# Mutating a nanobody against SH3 domain-binding glutamic acid-rich-like protein 3

The target, SH3 domain-binding glutamic acid-rich-like protein 3, had the sequence: MVIKFYFSSITSNLGIKKHQQRIEMILSSKKYEYESIDIAHDETAKERMRELMGDPKGLPPQLCNDDTYLGGFEEFQDAVDDEKLEAFLKI

The starting nanobody, numbered sequentially rather than by an antibody scheme, was: QVKLEESGGGLVQAGGSLRLSCAASGSTFSIRYIGWFRQAPGKEREFVADISRSGKRTYYADSVKGRFTIYRDNYKNTVYLQMNSLKPEDTAVYYCNAEVYREEPEYWGQGTQVTVSS

Co-folded model of the target and the binder:
Amino acid sequence: MVIKFYFSSITSNLGIKKHQQRIEMILSSKKYEYESIDIAHDETAKERMRELMGDPKGLPPQLCNDDTYLGGFEEFQDAVDDEKLEAFLKI
Amino acid sequence: QVKLEESGGGLVQAGGSLRLSCAASGSTFSIRYIGWFRQAPGKEREFVADISRSGKRTYYADSVKGRFTIYRDNYKNTVYLQMNSLKPEDTAVYYCNAEVYREEPEYWGQGTQVTVSS
């Protein structure tokens, strides 16, 4: 089981940039094992993210555990704030 | 609606200290996190620090960890950024930012200039 963090290294949206940084800081500080998947200039990765979300217009950041869609920033931060992050990540 | 008003910017020598303030008003109960971004000339706006509504969670960019401290006074609905050991690289316009539950867009202040001379 591998946590997959879909993000874009190229974005002009300050909100998306902030949310991606927050997720990475939290995952790293907790020392969880995860794979970062940059969808910038990678159409296959972007399509995979959107397929898992079931949303052809989905935007990063998004989290999956293997092929199971977990949620985006709002759901992640809710889990952090409720002290239920490991349950949200299914680890 | 949330309104954010920054203050406390100015000119300071390298190694010095400065404290920024951000007063929040309006629908402040909807704020999840409030904090600071900064933008230097010719660069993208970057995250500096923020603090949760309860004050229990803080996050800092690596470039400011150990030098900057964010804290809040819930009585005054004001968030402070204590900036110590300032470097010329910290020179930027500092913007207060509020992240609200389930809302896009986020809220921004007008910015306050911090200039660190060598």
């Amino acid at each position: 089981m591998v946590i997959k963090f879909y993000f874009s290294s190229i974005t002009s949206n300050l909100g998306i940039k902030k949310h991606q940084q927050r997720i990475e800081m939290i995952l790293s500080s907790k020392k969880y094992e995860y794979e970062s998947i940059d969808i910038a200039h990678d159409e296959t990765a972007k399509e995979r993210m959107r397929e898992l979300m079931g949303d052809p217009k989905g935007l990063p950041p998004q989290l999956c555990n293997d092929d199971t869609y977990l949620g985006g920033f709002e759901e992640f931060q809710d889990a952090v704030d409720d002290e239920k992050l490991e349950a949200f990540l299914k680890i | 609606q949330v309104k954010l008003e920054e203050s406390g910017g100015g000119l300071v020598q390298a190694g010095g200290s400065l404290r920024l303030s951000c007063a929040a008003s309006g629908s402040t109960f909807s704020i999840r996190y409030i904090g600071w971004f900064r933008q230097a000339p010719g660069k993208e706006r970057e995250f500096v620090a923020d603090i949760s509504r309860s004050g229990k969670r803080t996050y800092y960019a690596d470039s400011v960890k150990g030098r900057f401290t964010i804290y809040r006074d819930n009585y005054k609905n004001t968030v402070y950024l204590q900036m110590n050991s300032l470097k010329p690289e910290d020179t930027a316009v500092y913007y207060c930012n509020a992240e609200v539950y389930r809302e896009e867009p986020e809220y921004w202040g007008q910015g306050t200039q911090v200039t660190v001379s060598s």

All structures and effects on binding were computed predictions, not measurements.

1. With R32A/R57L, the predicted association of the binder with the target deteriorated sharply. In the starting design, Arg32 in CDR1 formed salt bridges with the target's Glu74, Asp78 and Asp81, while Arg57 in CDR2 paired with Asp81 and Glu83 and hydrogen-bonded to the backbone of Val80. The variant could not be placed reliably. Removing two positive charges from an acidic surface was a plausible cause, though their separate costs were unknown.

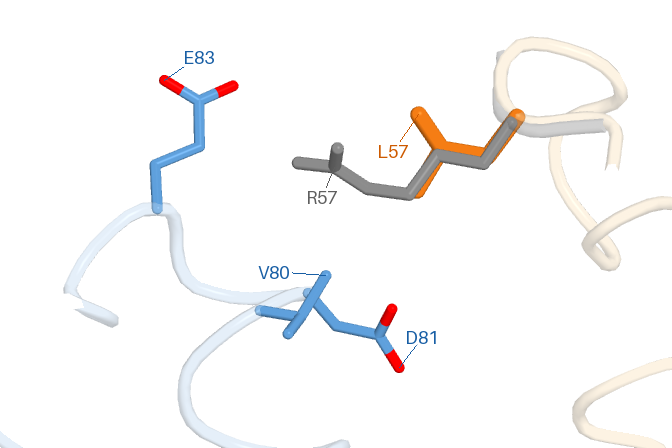
R57L is overlaid on the earlier pose near target Val80, Asp81 and Glu83, with the old side chain gray, the new one orange and target residues blue. In every panel, a dashed line is a polar contact in that particular model; the discussion ignores those that don't recur across predictions.

2. Bearing R57G/Y59F, the binder was predicted to bind much less strongly than the running best, still the starting design. Tyr59 in CDR2 had rested against the target's Arg22, Met25 and Ile26. Phenylalanine kept the ring without its hydroxyl, whereas glycine removed the whole Arg57 side chain. No dependable pose emerged, and either change could have been responsible.

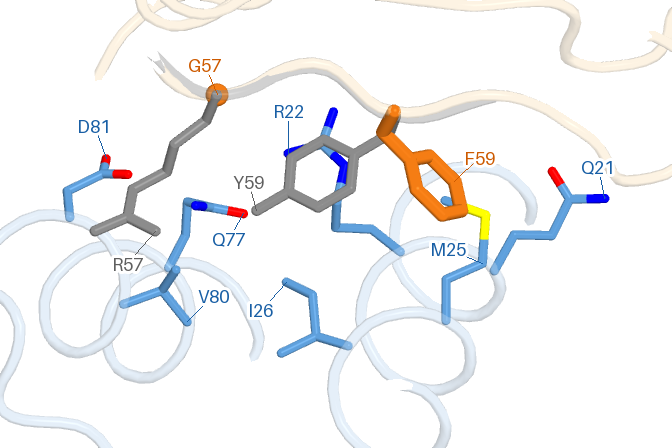
R57G/Y59F is overlaid on the earlier pose near target Arg22, Met25, Ile26, Val80 and Asp81.

3. One would expect the Y59K variant, compared with the running best, to bind far more weakly. Its binding mode was uncertain, but lysine probably made a poor substitute for a broad ring against the target's Met25 and Ile26, and it could have been repelled by the target's Arg22.

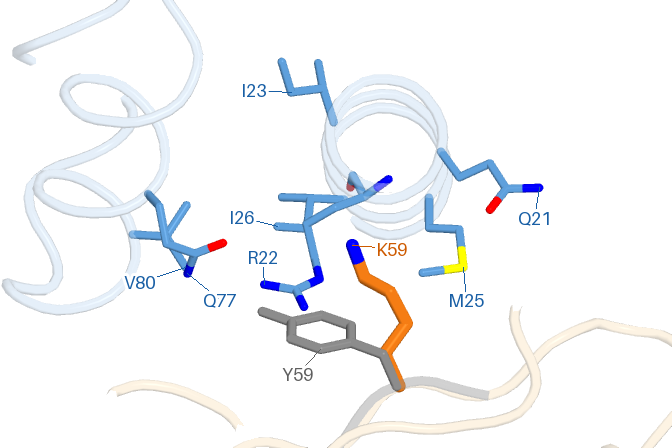
Y59K is overlaid on the earlier pose near target Arg22, Met25 and Ile26.

4. R57Y/Y59S greatly diminished predicted affinity and left the complex poorly defined. Tyrosine at binder position 57 could not supply the charge that had paired with the target's Asp81 and Glu83. Serine at 59 offered little surface to cover the target's Met25 and Ile26, so both losses may have mattered.

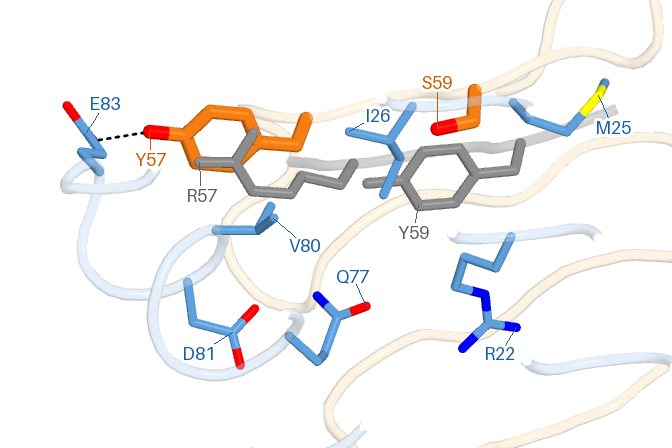
R57Y/Y59S is shown with target Arg22, Met25, Ile26, Asp81 and Glu83.

5. In the model, Y33H/N97Y rendered the binder much less sticky toward the target. Tyr33 in CDR1 had lain against the target's Arg22 and Gln77, hydrogen-bonding to Gln77 and Asp81. Asn97 in CDR3 had hydrogen-bonded to the target's Lys18. A smaller ring at one site and a bulky one at the other may have spoiled the fit, but there was no trustworthy pose to check.

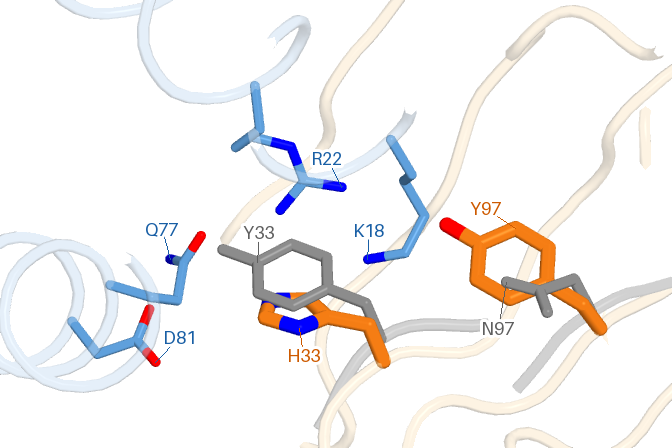
Y33H/N97Y is shown with target Lys18, Arg22, Gln77 and Asp81.

6. With E99V, the computed association fell steeply. Glu99 in CDR3 had formed salt bridges with the target's Lys18 and Arg22 and touched Phe73. Valine is short and uncharged, and the variant had no convincing placement. This single mutation suggested that the target's basic patch needed an acidic partner here.

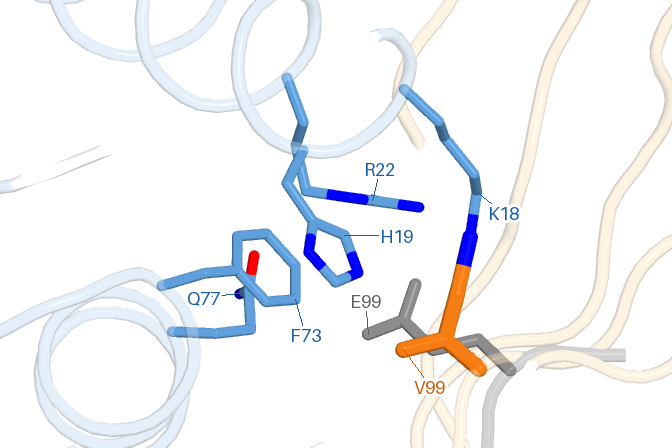
E99V is shown with target Lys18, His19, Arg22 and Phe73.

7. Carrying D50S/Y59I, the binder was predicted to hold the target far less strongly, with no reliable orientation. Asp50 in CDR2 had formed a salt bridge with the target's Arg22, which also lay against the binder's Tyr59. Losing both the charge and the ring may have left that arginine poorly accommodated, even though isoleucine stayed hydrophobic.

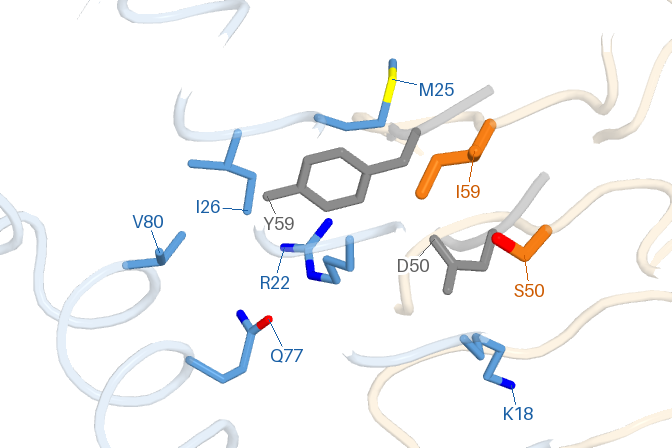
D50S/Y59I is shown with target Arg22, Met25 and Ile26.

8. The D50E/R57M variant would be expected to bind more weakly than the running best, by a smaller margin than the preceding variants. Glutamate kept the charge facing the target's Arg22 but lengthened the side chain. Methionine kept much of arginine's length but could not form salt bridges with the target's Asp81 and Glu83. The pose was too uncertain to explain the milder decline.

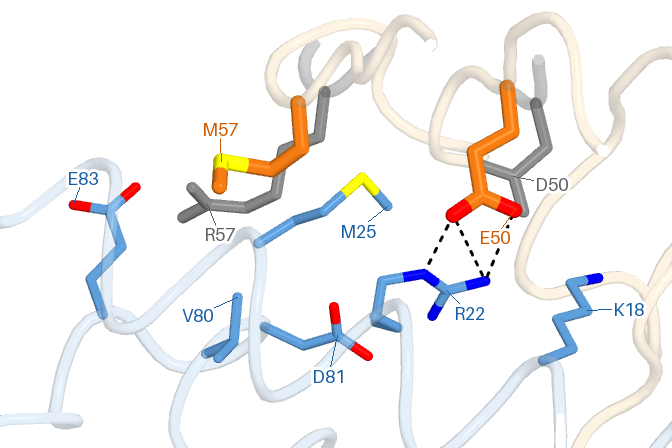
D50E/R57M is shown with target Lys18, Arg22, Val80, Asp81 and Glu83.

9. Y33L/Y59F lowered modelled affinity markedly and gave no credible pose. Leucine removed the aromatic ring beside the target's Arg22 and Gln77, and both binder positions lost their hydroxyls. Y59F had now appeared in two unfavorable pairs, but never alone, so its own effect remained open.

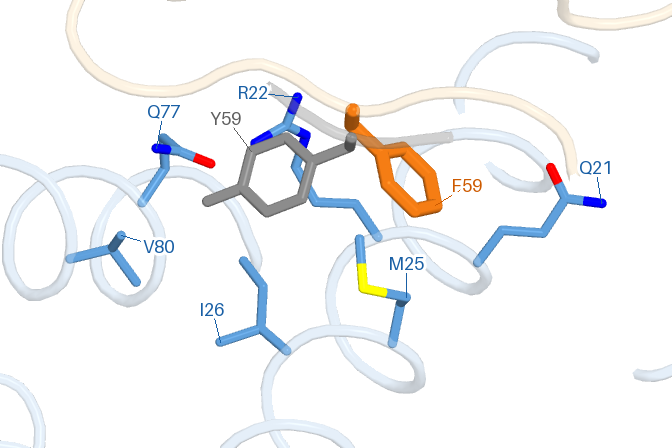
Y59F is shown with target Arg22, Met25, Ile26 and Gln77.

10. K56R/Y101R made the binder stickier toward the target in the prediction, and this variant became the running best. Neither original residue had made a steady contact. Now Arg56 in CDR2 formed a salt bridge with the target's Glu83, and Arg101 in CDR3 paired with Glu74 and Asp78. Extending charge pairing along the acidic surface probably helped, although neither mutation could be credited alone. Elsewhere, binder Tyr59 and Glu99 gained hydrogen bonds to target Gln77 and His19, respectively, and framework Phe47 traded target Met25 for Lys18. Binder Arg32 lost its bridge to Glu74, and Tyr33 its contact with Arg22.

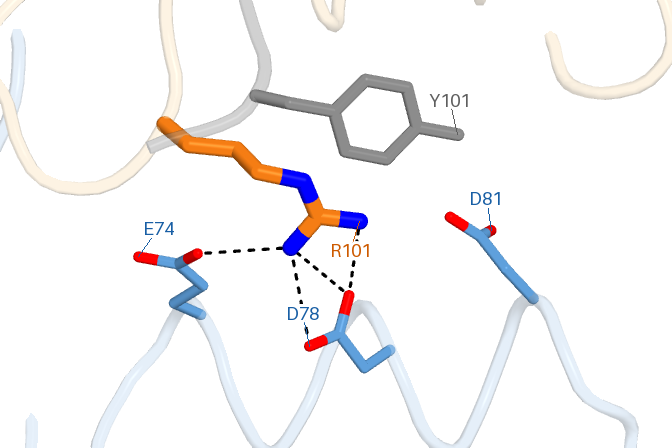
Y101R is shown with target Glu74, Asp78 and Asp81.

11. With Y33R added to the new running best, predicted association worsened greatly. Tyr33 had been packing against the target's Gln77 and hydrogen-bonding to it and Asp81. Arginine might have paired with that aspartate, yet no well-defined complex resulted. The position appeared to need a suitable ring more than a complementary charge.

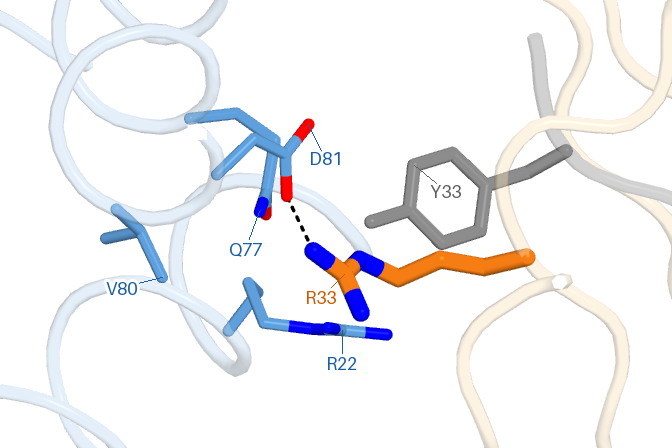
Y33R is shown with target Arg22, Gln77 and Asp81.

12. Bearing Y33E/Y59R, the binder was computed to bind much less strongly, and its placement was unresolved. Both rings that had contacted the target's Gln77 were gone. Glutamate at binder position 33 could also have repelled the target's Asp81, and arginine at 59 the target's Arg22.

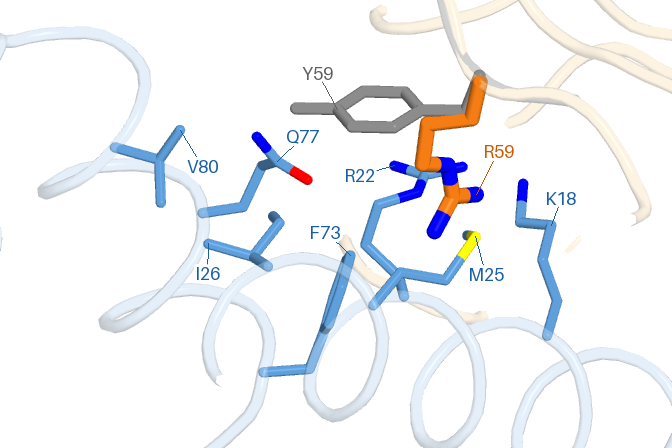
Y59R is overlaid on the earlier pose near target Arg22, Met25, Ile26 and Gln77.

13. One would expect the R32W variant to bind more tightly than the running best, which it replaced. Arg32 had touched the target's Gln77 and formed salt bridges with Asp78 and Asp81. Tryptophan gave up those bridges and instead lay against Phe73, Glu74 and Gln77. Its broad ring probably covered this helix surface better, and the charge may have been dispensable with the binder's Arg101 already serving Glu74 and Asp78.

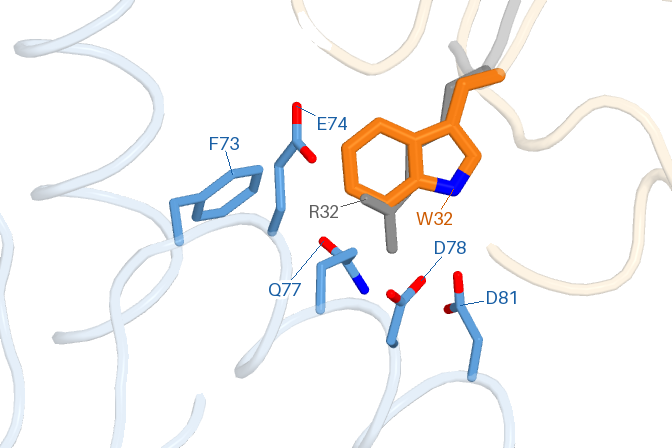
R32W is shown with target Phe73, Glu74, Gln77, Asp78 and Asp81.

14. Y33H, now on its own, cut predicted affinity substantially. Histidine still touched the target's Gln77 and hydrogen-bonded to Asp81, but lacked tyrosine's hydrogen bond to Gln77. Binder Phe47, Arg57 and Tyr59 gained contacts with target Met25, Glu83 and Val80, respectively. However, framework Glu44 lost its salt bridge with target Lys17, and Phe47 and Asp50 lost touch with target Lys18. The smaller, more polar ring may have seated the binder less well against the basic patch.

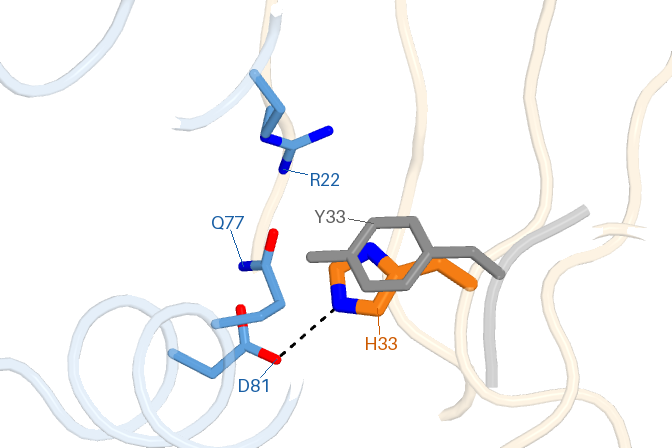
Y33H is shown with target Arg22, Gln77 and Asp81.

15. As modelled, D50E alone left the binder far less sticky toward the target. Asp50 had formed salt bridges with the target's Lys18 and Arg22. Glutamate kept both and also packed against Lys18, so the contacts did not explain the decline. Its extra methylene may have strained a closely spaced site.

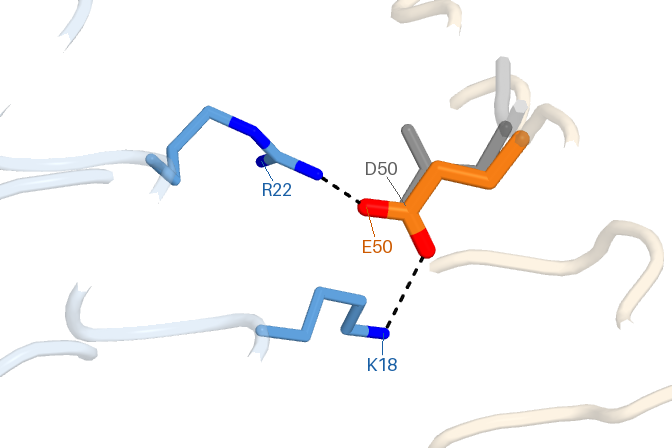
D50E is shown with target Lys18 and Arg22.

16. With Y33F/S54D, the predicted association improved, and both mutations were kept. Phenylalanine still lay against the target's Gln77 but lost tyrosine's hydrogen bonds to Gln77 and Asp81, suggesting that the six-membered ring mattered more than the hydroxyl. Neither serine nor aspartate at position 54 in CDR2 made a steady target contact. The contacts did not account for the gain, and neither mutation was tested alone.

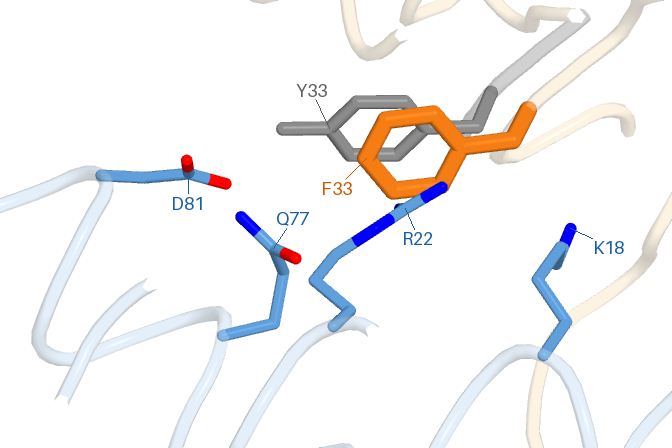
Y33F is shown with target Lys18, Arg22, Gln77 and Asp81.

The best design overall carried R32W/Y33F/S54D/K56R/Y101R and was predicted to bind far better than the start, with a confidently modelled interface: QVKLEESGGGLVQAGGSLRLSCAASGSTFSIWFIGWFRQAPGKEREFVADISRDGRRTYYADSVKGRFTIYRDNYKNTVYLQMNSLKPEDTAVYYCNAEVRREEPEYWGQGTQVTVSS

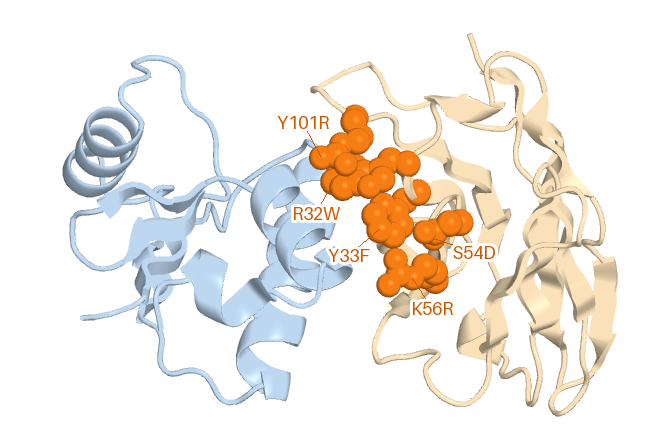
The whole final complex is shown with the target pale blue, the binder pale orange and the side chains that differ from the start as orange spheres.

For this target, the predictions favored aromatic packing between two charged patches. In the middle, that meant binder Trp32 against target Phe73, Glu74 and Gln77, phenylalanine or tyrosine at 33 against Gln77, and Tyr59 against Arg22, Met25, Ile26 and Gln77.

The target's basic patch favored acidic partners: a short Asp50 for Lys18 and Arg22, and Glu99 for Lys18 and His19. Unmutated framework residues completed this side, with binder Glu44 at Lys17, Phe37 and Phe47 at Lys18, and Arg45 and Trp108 at Leu14.

The target's acidic patch favored arginines: binder Arg101 at Glu74 and Asp78, and Arg57 at Asp81 and Val80, although position 57 was never changed alone. Binder Arg56 had no steady contact in the final model, so its role, like that of Asp54, remained uncertain.

The clearest changes to avoid, according to the predictions, were histidine or arginine at binder position 33, glutamate at 50, lysine at 59 and valine at 99.